User: The target is the UPF0102 protein Adeh_1910 from Anaeromyxobacter dehalogenans: MAGGAGGDGDGRQALGREGEALAAAWLAERGFRILDRNHRTRRGEVDLVCRDGEVLVFVEVRSRTSGAQGGPEETVGPLKGRRVVAAATDWALGHGGLEQAIRFDVVAVTFGDGEPRVEHFPAAFDGDGRPGHW

The starting design is an 86-residue minibinder: SVYHLRRGEGYYLIIAKLAPGVYKLVLINIDDPDAEPISMFVDKNGRLHLRNEKYRDEAKRALKTFPILDVSEENGKLKVKVKKLR

Co-folded model of the target and the binder:
């Protein structure tokens, strides 16, 4: 039944958890190695930490139901981007230092009546939370 | 773009090569997670451009703490040379 997940509270949390699980599975199937999930610090949070070959990839997962206004591929806002980057630097300090090549991706999960649709946007934002161009 | 993360004194630097001689730089204050990141661009002539010029002096001081950068001034304009990224 479409439209059941419209609330901001429990519905968004459940949708977010399902979306993160789907994103992780989707990435793993495509050769990403999942290193960590739901890394949270005082400075911020990141949904997935992965390796794509030699590149360390920090992933923000966006979930929504079909028909919602605005696309899940919309750019991450500056405040959210800063929190993701802060969590990423914290993770890197604990797991091999800060001279690794890194990338910030978005994975969008859209739930509808059928199978969820997963879309991957490599290099979707940079360290200031904006698109990767000036 | 693939970014390279470095730690200086009080800041992280996120840096990417966009084209030969052209770089995106972002400084992130380690001690104040609420501080706005300082976004910058180095053009192919080595001139530094800040998204917000109010951060000029802060950026100049912070960038000098990163061994991979050579920071100078020419006619009042900040210049940055990226020594080695890869």
């Amino acid at each position: 039944m479409a439209g059941g997940a419209g609330g901001d509270g429990d519905g968004r949390q459940a949708l977010g958890r399902e979306g993160e699980a789907l994103a992780a599975a989707w990435l793993a199937e495509r050769g990403f190695r999942i290193l960590d999930r739901n890394h949270r610090t005082r400075r911020g949070e990141v949904d997935l930490v992965c390796r794509d070959g030699e590149v360390l990839v920090f992933v923000e997962v966006r979930s929504r139901t079909s028909g919602a206004q605005g696309g899940p591929e919309e750019t991450v806002g500056p405040l959210k981007g800063r929190r993701v980057v802060a969590a990423a630097t914290d993770w890197a300090l604990g797991h091999g230092g800060l001279e690794q090549a890194i990338r910030f991706d978005v994975v969008a999960v859209t739930f509808g009546d059928g199978e969820p649709r997963v879309e991957h946007f490599p290099a979707a934002f940079d360290g200031d939370g904006r698109p990767g161009h000036w | 773009s693939v970014y390279h993360l470095r730690r200086g004194e009080g800041y992280y630097l996120i840096i990417a090569k966009l084209a030969p001689g052209v770089y995106k730089l972002v400084l992130i204050n380690i001690d104040d997670p609420d501080a706005e990141p300082i976004s910058m661009f180095v053009d192919k002539n080595g001139r530094l451009h800040l998204r917000n010029e109010k951060y000029r002096d802060e950026a100049k001081r912070a960038l000098k703490t990163f061994p991979i950068l050579d920071v100078s001034e020419e006619n009042g304009k900040l210049k940055v040379k990226v020594k080695k990224l890869r």

How does it sit on the target?

Advisor: Every structure and binding outcome here is computed rather than measured. The binder's first strand pairs with a target strand, backbone to backbone, through binder Y3 and target I102. Its third and fourth strands face the target loop carrying D126, D128 and W134, while the binder loop between them reaches target R43 and R82.

User: Binder E36, in that loop, only grazes target R82. With E36Y, does the binder become less sticky?

Advisor: No, it is predicted to be about equally sticky. The tyrosine rests against R82, but that contact apparently adds little. The starting sequence remains the working design, the one each candidate is built on and compared with.

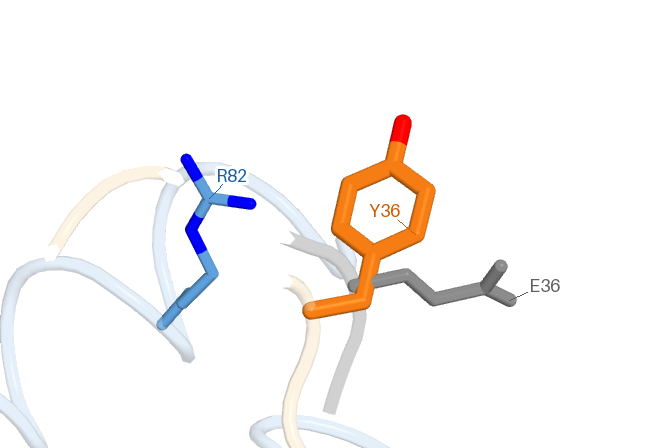
E36Y beside target R82, with the old side chain gray, the new one orange and target residues blue. Throughout, dashed lines are the polar contacts of just the one model drawn; the text counts only contacts that most of the models share.

User: Binder S1, at the chain's tip, brushes target I102, R103 and A123. Does S1I compromise recognition?

Advisor: Yes, predicted recognition suffers. The candidate has no reliable placement on the target, and serine's faint contacts don't explain why.

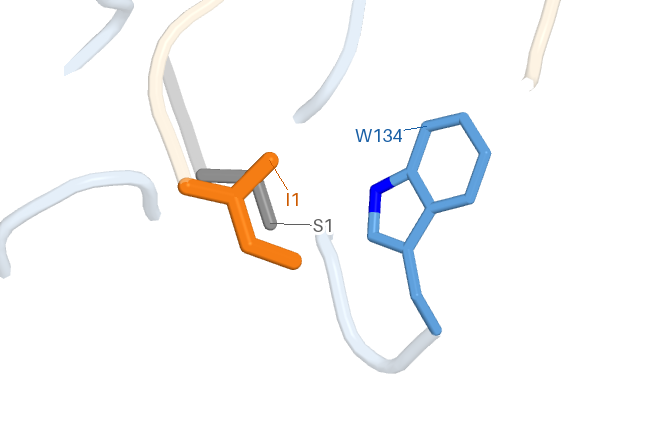
S1I shown with target W134.

User: Binder K24, on the third strand, forms salt bridges with target D126 and D128 and leans on W134. Does K24L retain less affinity than the working design?

Advisor: Yes, it is predicted to retain less, and no dependable bound arrangement emerges. Leucine cannot pair with the two aspartates, so the missing positive charge is the likely cause.

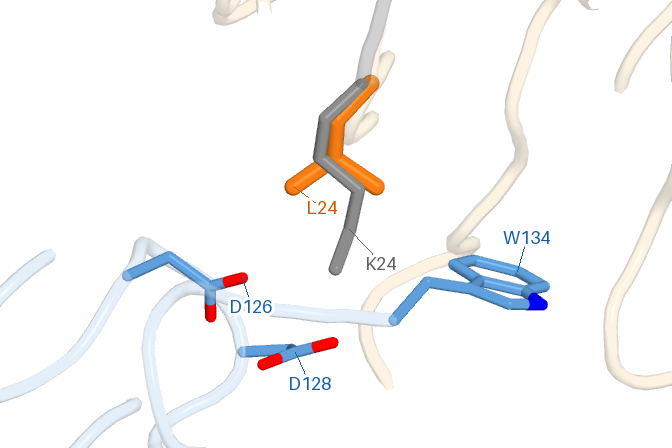
K24L overlaid on the earlier design's pose, with target D126, D128 and W134.

User: On the binder's first strand, L5 lightly touches target residues including T89, L98 and I102, and R6 lies against target E99. Characterise the effect of L5Q with R6L.

Advisor: Unfavourable: modelled binding suffers, and the binder's position is uncertain. Placing a polar group by a largely hydrophobic patch could hurt, as could removing a positive charge near E99, but the two effects can't be separated.

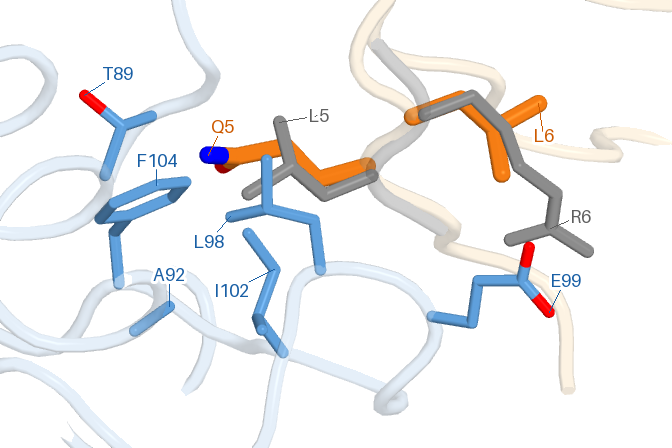
L5Q and R6L overlaid on the earlier design's pose, with target T89, L98, E99 and I102.

User: Binder Y3 pairs with the backbone of target I102 and presses against I102 and D126. Does Y3Q make the binder less sticky?

Advisor: No, it is predicted to become far stickier, and this is now the working design. Glutamine keeps the strand pairing, sits against target F104 and D126, and hydrogen-bonds to D126 and the backbones of F125 and G127. Binder L5 also settles onto target I102, and binder K24 onto D126. A slim amide that both donates and accepts hydrogen bonds seems to suit this polar loop better than a ring.

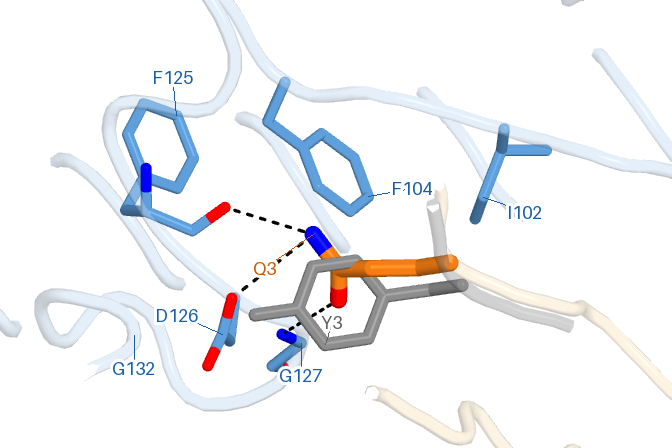
Y3Q among target I102, F104, F125, D126 and G127.

User: Alongside that network, binder R6 now forms a salt bridge with target E99, binder R7 meets target L93 and L98, and binder F41 meets target W134. Do Q3F, R6M, R7H and F41V together compromise recognition?

Advisor: Yes, severely in the prediction, which yields no trustworthy complex. Phenylalanine cannot supply glutamine's side-chain hydrogen bonds, though any of the four mutations may contribute.

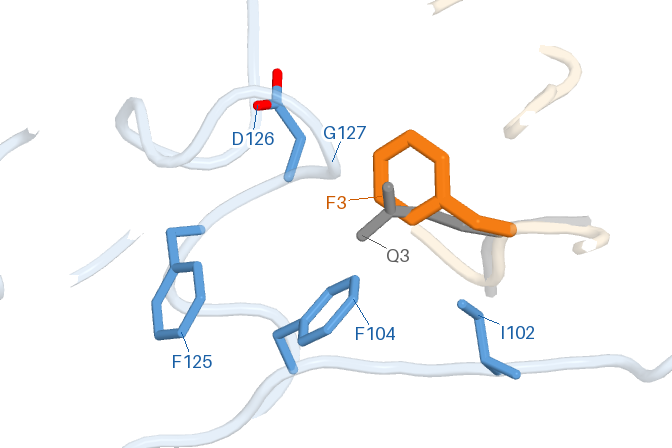
Q3F with target I102, F104, F125, D126 and G127.

User: Binder K24 bridges target D126 and D128 and bonds to the P131 backbone. Binder N29 skims target R43, binder P33 rests on it, and binder I30 has no stable contact. Does the K24Y, N29Y, I30E and P33D candidate retain less affinity?

Advisor: Yes, its computed affinity is much lower. Binder D33 gains a salt bridge to R43, while binder Y29 and E30 make little or no contact. Binder Y24 hydrogen-bonds to D128, but the lysine's salt bridges vanish and binder Q3 lets go of D126. Those losses plausibly outweigh the gains.

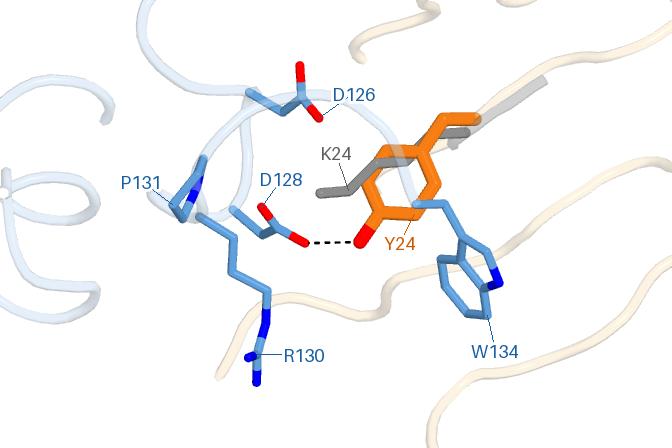
K24Y with target D126, D128, P131 and W134.

User: Binder Y12, on the second strand, touches target T89 and bonds to its backbone. Binder V26, on the third, covers target G127 and D128. Characterise the effect of Y12W with V26R.

Advisor: Unfavourable: predicted binding weakens. The tryptophan spreads over T89, A92 and L93 on the target helix, and the arginine bonds to the backbone of target D126. However, binder Q3 loses its hydrogen bonds to target F125, D126 and G127, suggesting that the added bulk disturbs that network.

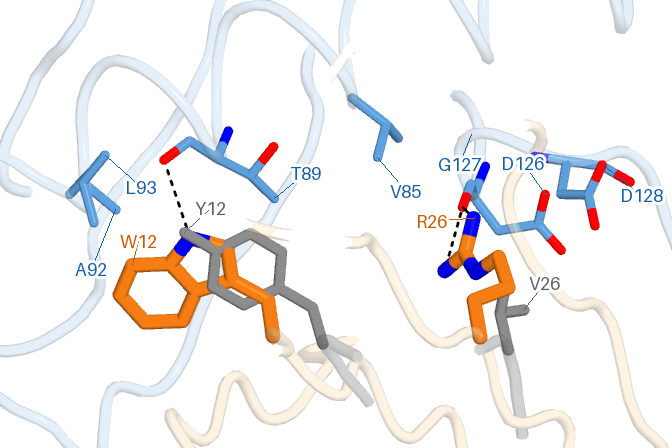
Y12W and V26R with target T89, A92, L93, D126 and D128.

User: Back at binder K24, the partner of target D126 and D128, does K24D alone make the binder less sticky?

Advisor: Yes, it is expected to be far less sticky. The aspartate puts a negative charge next to D126, and binder Q3 loses its hydrogen bond to that residue. Together with the leucine result, this argues for a positive charge here.

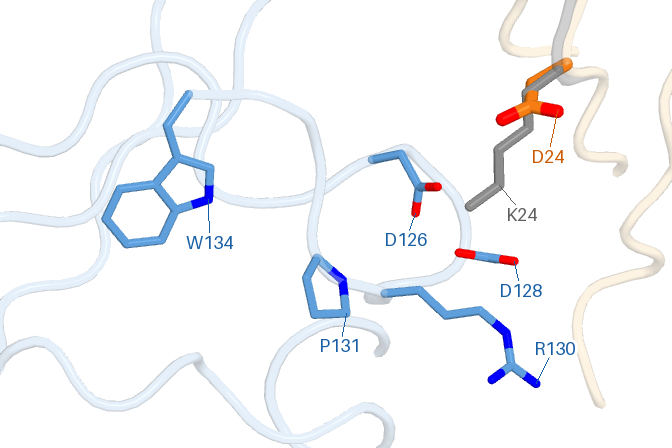
K24D with target D126, D128 and W134.

User: Binder L5 pairs with the backbone of target Q100 and touches I102, while binder F41, on the fourth strand, touches target W134. Does L5F with F41I compromise recognition?

Advisor: Yes, modelled recognition declines. Binder F5 reaches target T89, A92, L98 and I102, and binder I41 still meets W134, but binder I14 loses contact with I102. The ring may crowd out a neighbour, though F41I could share the blame.

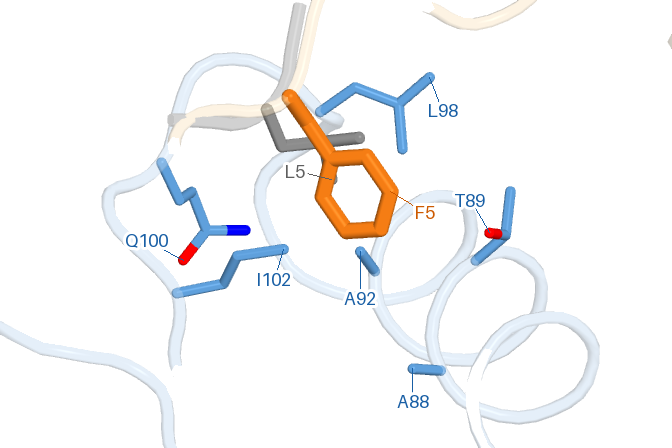
L5F among target T89, A92, L98, Q100 and I102.

User: Binder H4 only grazes target Q100, the backbone partner of binder L5. Does H4N with L5Q retain less affinity?

Advisor: Yes, much less by prediction, with no convincing docked position. Both candidates containing L5Q lose ground, which suggests that position 5 prefers a hydrophobic side chain, although neither tests it alone.

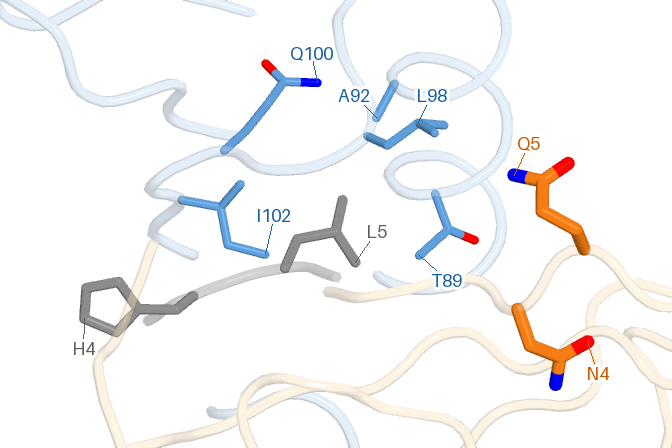
H4N and L5Q overlaid on the earlier design's pose, with target T89, L98, Q100 and I102.

User: Binder R6 lies along target E99 and forms a salt bridge with it. Characterise the effect of R6E.

Advisor: Unfavourable: computed binding suffers. Two glutamates now sit close together, so repulsion probably replaces attraction.

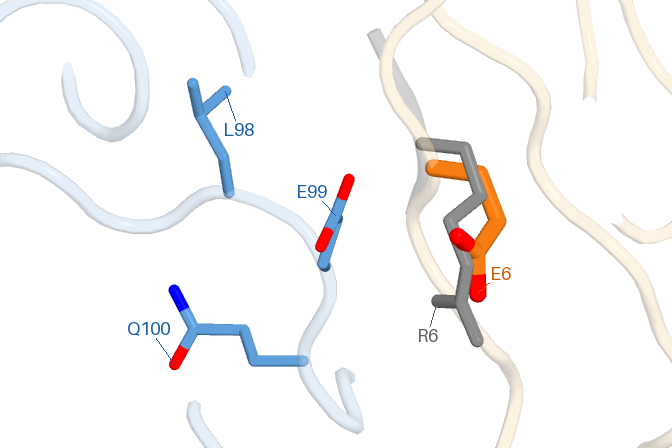
R6E beside target L98, E99 and Q100.

User: Binder Y12 contacts target T89, binder V26 target G127 and D128, and binder P33 target R43. Binder M40 hardly reaches target W134. With Y12K, V26T, P33D and M40F, is the binder less sticky?

Advisor: Yes, far less sticky in the prediction. Yet the lysine hydrogen-bonds to T89, the threonine keeps valine's contacts, and the aspartate forms salt bridges with target R42 and R43. Only the phenylalanine finds no lasting partner. These contacts don't explain so large a drop.

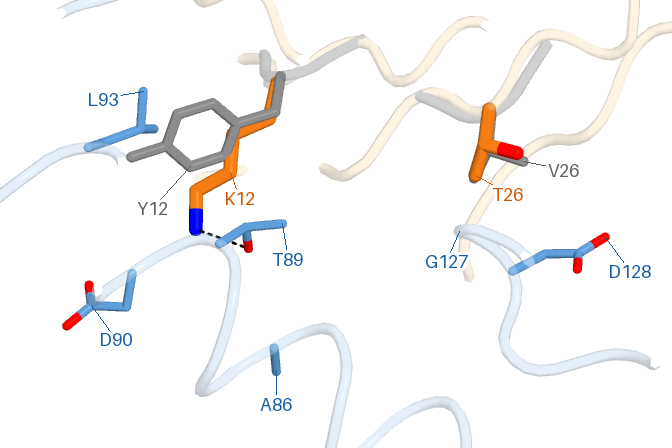
Y12K and V26T with target T89, L93, G127 and D128.

User: Binder R7 lies against target L93 and L98 and pairs with the L98 backbone, while binder E36 brushes target R82. Does R7G with E36Y compromise recognition?

Advisor: Yes, predicted recognition falls sharply, and the binder cannot be placed reliably. E36Y was about neutral in the starting design, so suspicion falls on the glycine, which removes side-chain packing and may loosen the first strand.

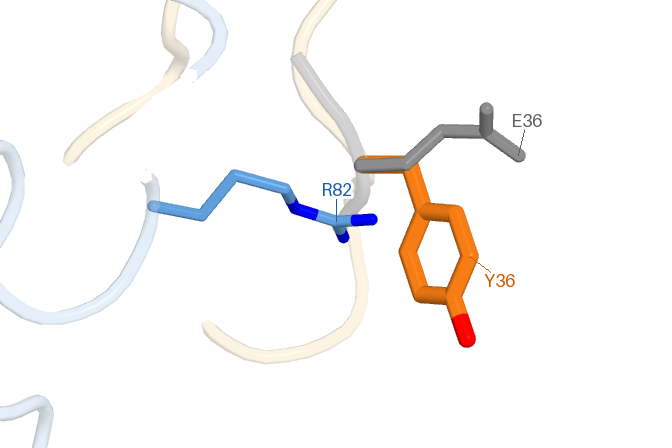
E36Y overlaid on the earlier design's pose, beside target R82.

User: Next to binder E36 and its faint contact with target R82, binder P37 rests on target R82 and D128. Does E36D with P37F retain less affinity?

Advisor: No, it is predicted to hold much more, and both mutations enter the working design. Binder F37 lies across R82, V85 and A86 on the target helix, while binder D36 still only skims R82. Binder N29 and P33 gain backbone hydrogen bonds to target R43, though binder S39 loses its bond to D128. A ring covering hydrophobic helix surface is a plausible explanation, but neither mutation is tested alone.

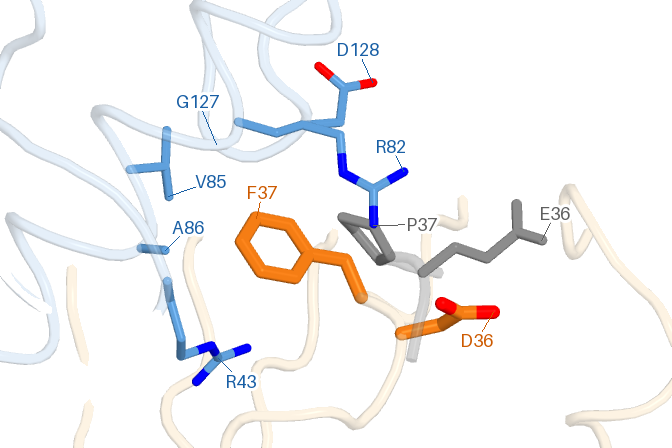
E36D and P37F with target R43, R82, V85 and A86.

User: Binder A19, on the second strand, has no persistent contact with the target. Characterise the effect of A19Q.

Advisor: Neutral: modelled binding is essentially unaltered, so the working design keeps alanine. Glutamine finds no steady partner either. The hydrogen bond from binder Q3 to target D126 and the salt bridge from binder R6 to target E99 drop out without evident cost.

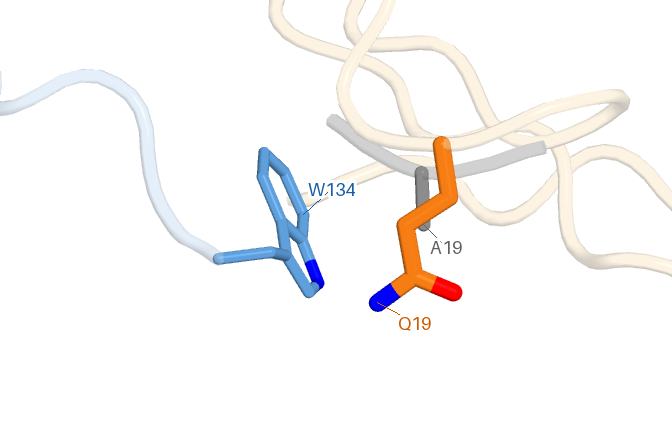
A19Q shown with target W134.

User: Binder R6 pairs with target E99, binder Y12 now touches target T89 and L93, and binder V26 covers target G127 and D128. Binder F41 no longer has a steady contact. Do R6F, Y12A, V26T and F41K make the binder less sticky?

Advisor: No, it is predicted to become stickier, and all four join the working design. The phenylalanine lies against E99, the threonine hydrogen-bonds to the D128 backbone, and the lysine rests on target W134. The alanine scarcely reaches T89, which binder L5 now contacts, and the backbone of binder A35 bonds to target R43.

No single mutation can take the credit. Still, neither the E99 salt bridge nor a large side chain at position 12 appears essential.

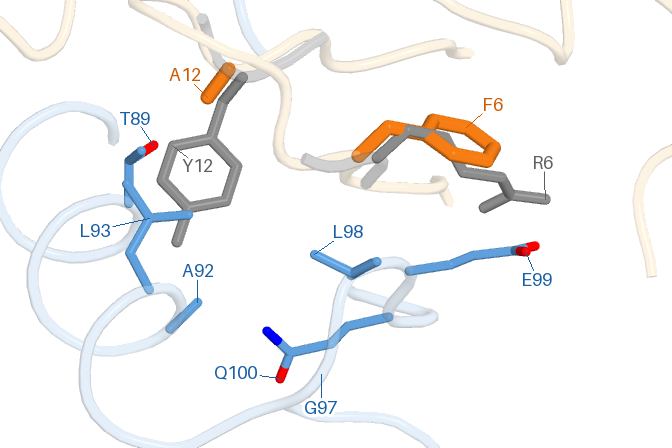
R6F and Y12A with target T89, L93, L98 and E99.

User: Binder V2 touches target V55 and A101, while binder F6, I28 and I30 touch target E99, T89 and L93, respectively. Do V2L, F6Y, I28F and I30M compromise recognition?

Advisor: Yes, computed recognition is much poorer. Binder Y6 and M30 keep the same partners, and binder F28 extends to target R43 and A86. Binder L2 loses A101, and binder A35 loses its bond to R43. Larger side chains may shift the fit, but binder D32 and D36 gain polar contacts with target R43 and R82, so the cause is unclear.

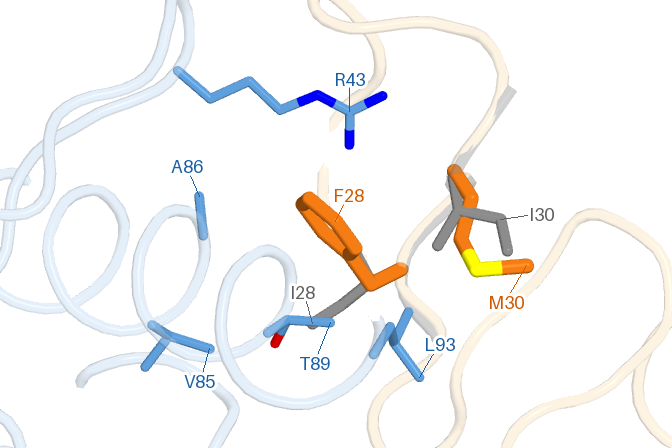
I28F and I30M with target R43, A86, T89 and L93.

User: Binder F6 rests on target E99, and binder F37 on target R82, V85 and A86. Does F6I with F37Y retain less affinity?

Advisor: Yes, it is expected to retain less. The isoleucine still meets E99. The tyrosine hydrogen-bonds to the backbones of R82 and A86 but no longer packs against A86. Its hydroxyl may not repay the cost of shedding water, although F6I could also be responsible.

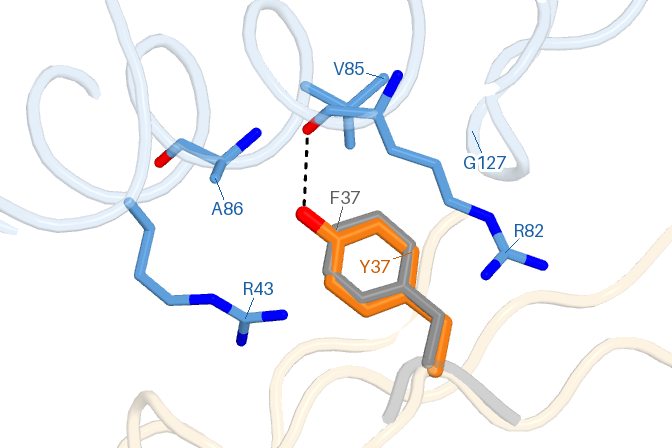
F37Y with target R82, V85 and A86.

User: Which design comes out best overall?

Advisor: The working design carrying Y3Q, R6F, Y12A, V26T, E36D, P37F and F41K. It is predicted to bind far better than the start, and its interface is modelled with confidence.

Its sequence is: SVQHLFRGEGYALIIAKLAPGVYKLTLINIDDPDADFISMKVDKNGRLHLRNEKYRDEAKRALKTFPILDVSEENGKLKVKVKKLR

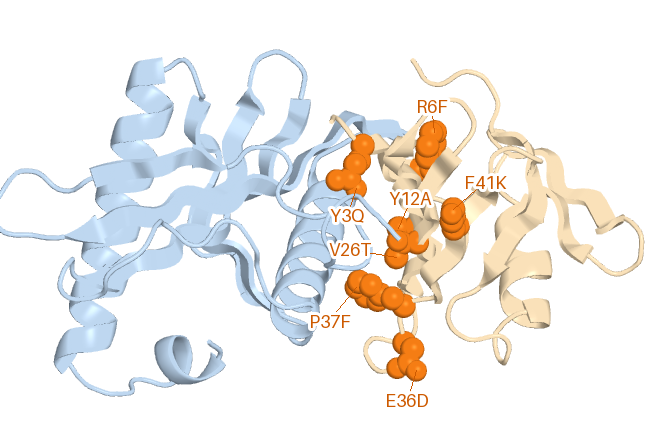
The final complex, with the target pale blue, the binder pale orange and side chains that differ from the start as orange spheres.

User: What does this target want from a binder?

Advisor: The predictions favor a first strand that pairs with the target backbone through binder positions 3, 5 and 7, plus a polar grip on the loop around target D126 and D128. The clearest evidence supports glutamine at binder position 3 for hydrogen bonds and lysine at 24 for salt bridges.

With less certainty, since these positions change in groups, they favor a binder with leucine at 5 against target I102, arginine at 7 against L93 and L98, and phenylalanine at 37 on the helix at V85 and A86. A small residue at binder position 12, threonine at 26 and lysine at 41 fit as a set with phenylalanine at 6.

They disfavor negative charge at binder positions 6 and 24, leucine at 24 and isoleucine at 1, and probably also a polar residue at 5, glycine at 7 and bulk that disturbs binder Q3. Extra contacts alone are a poor guide, since several candidates gain them while predicted binding falls.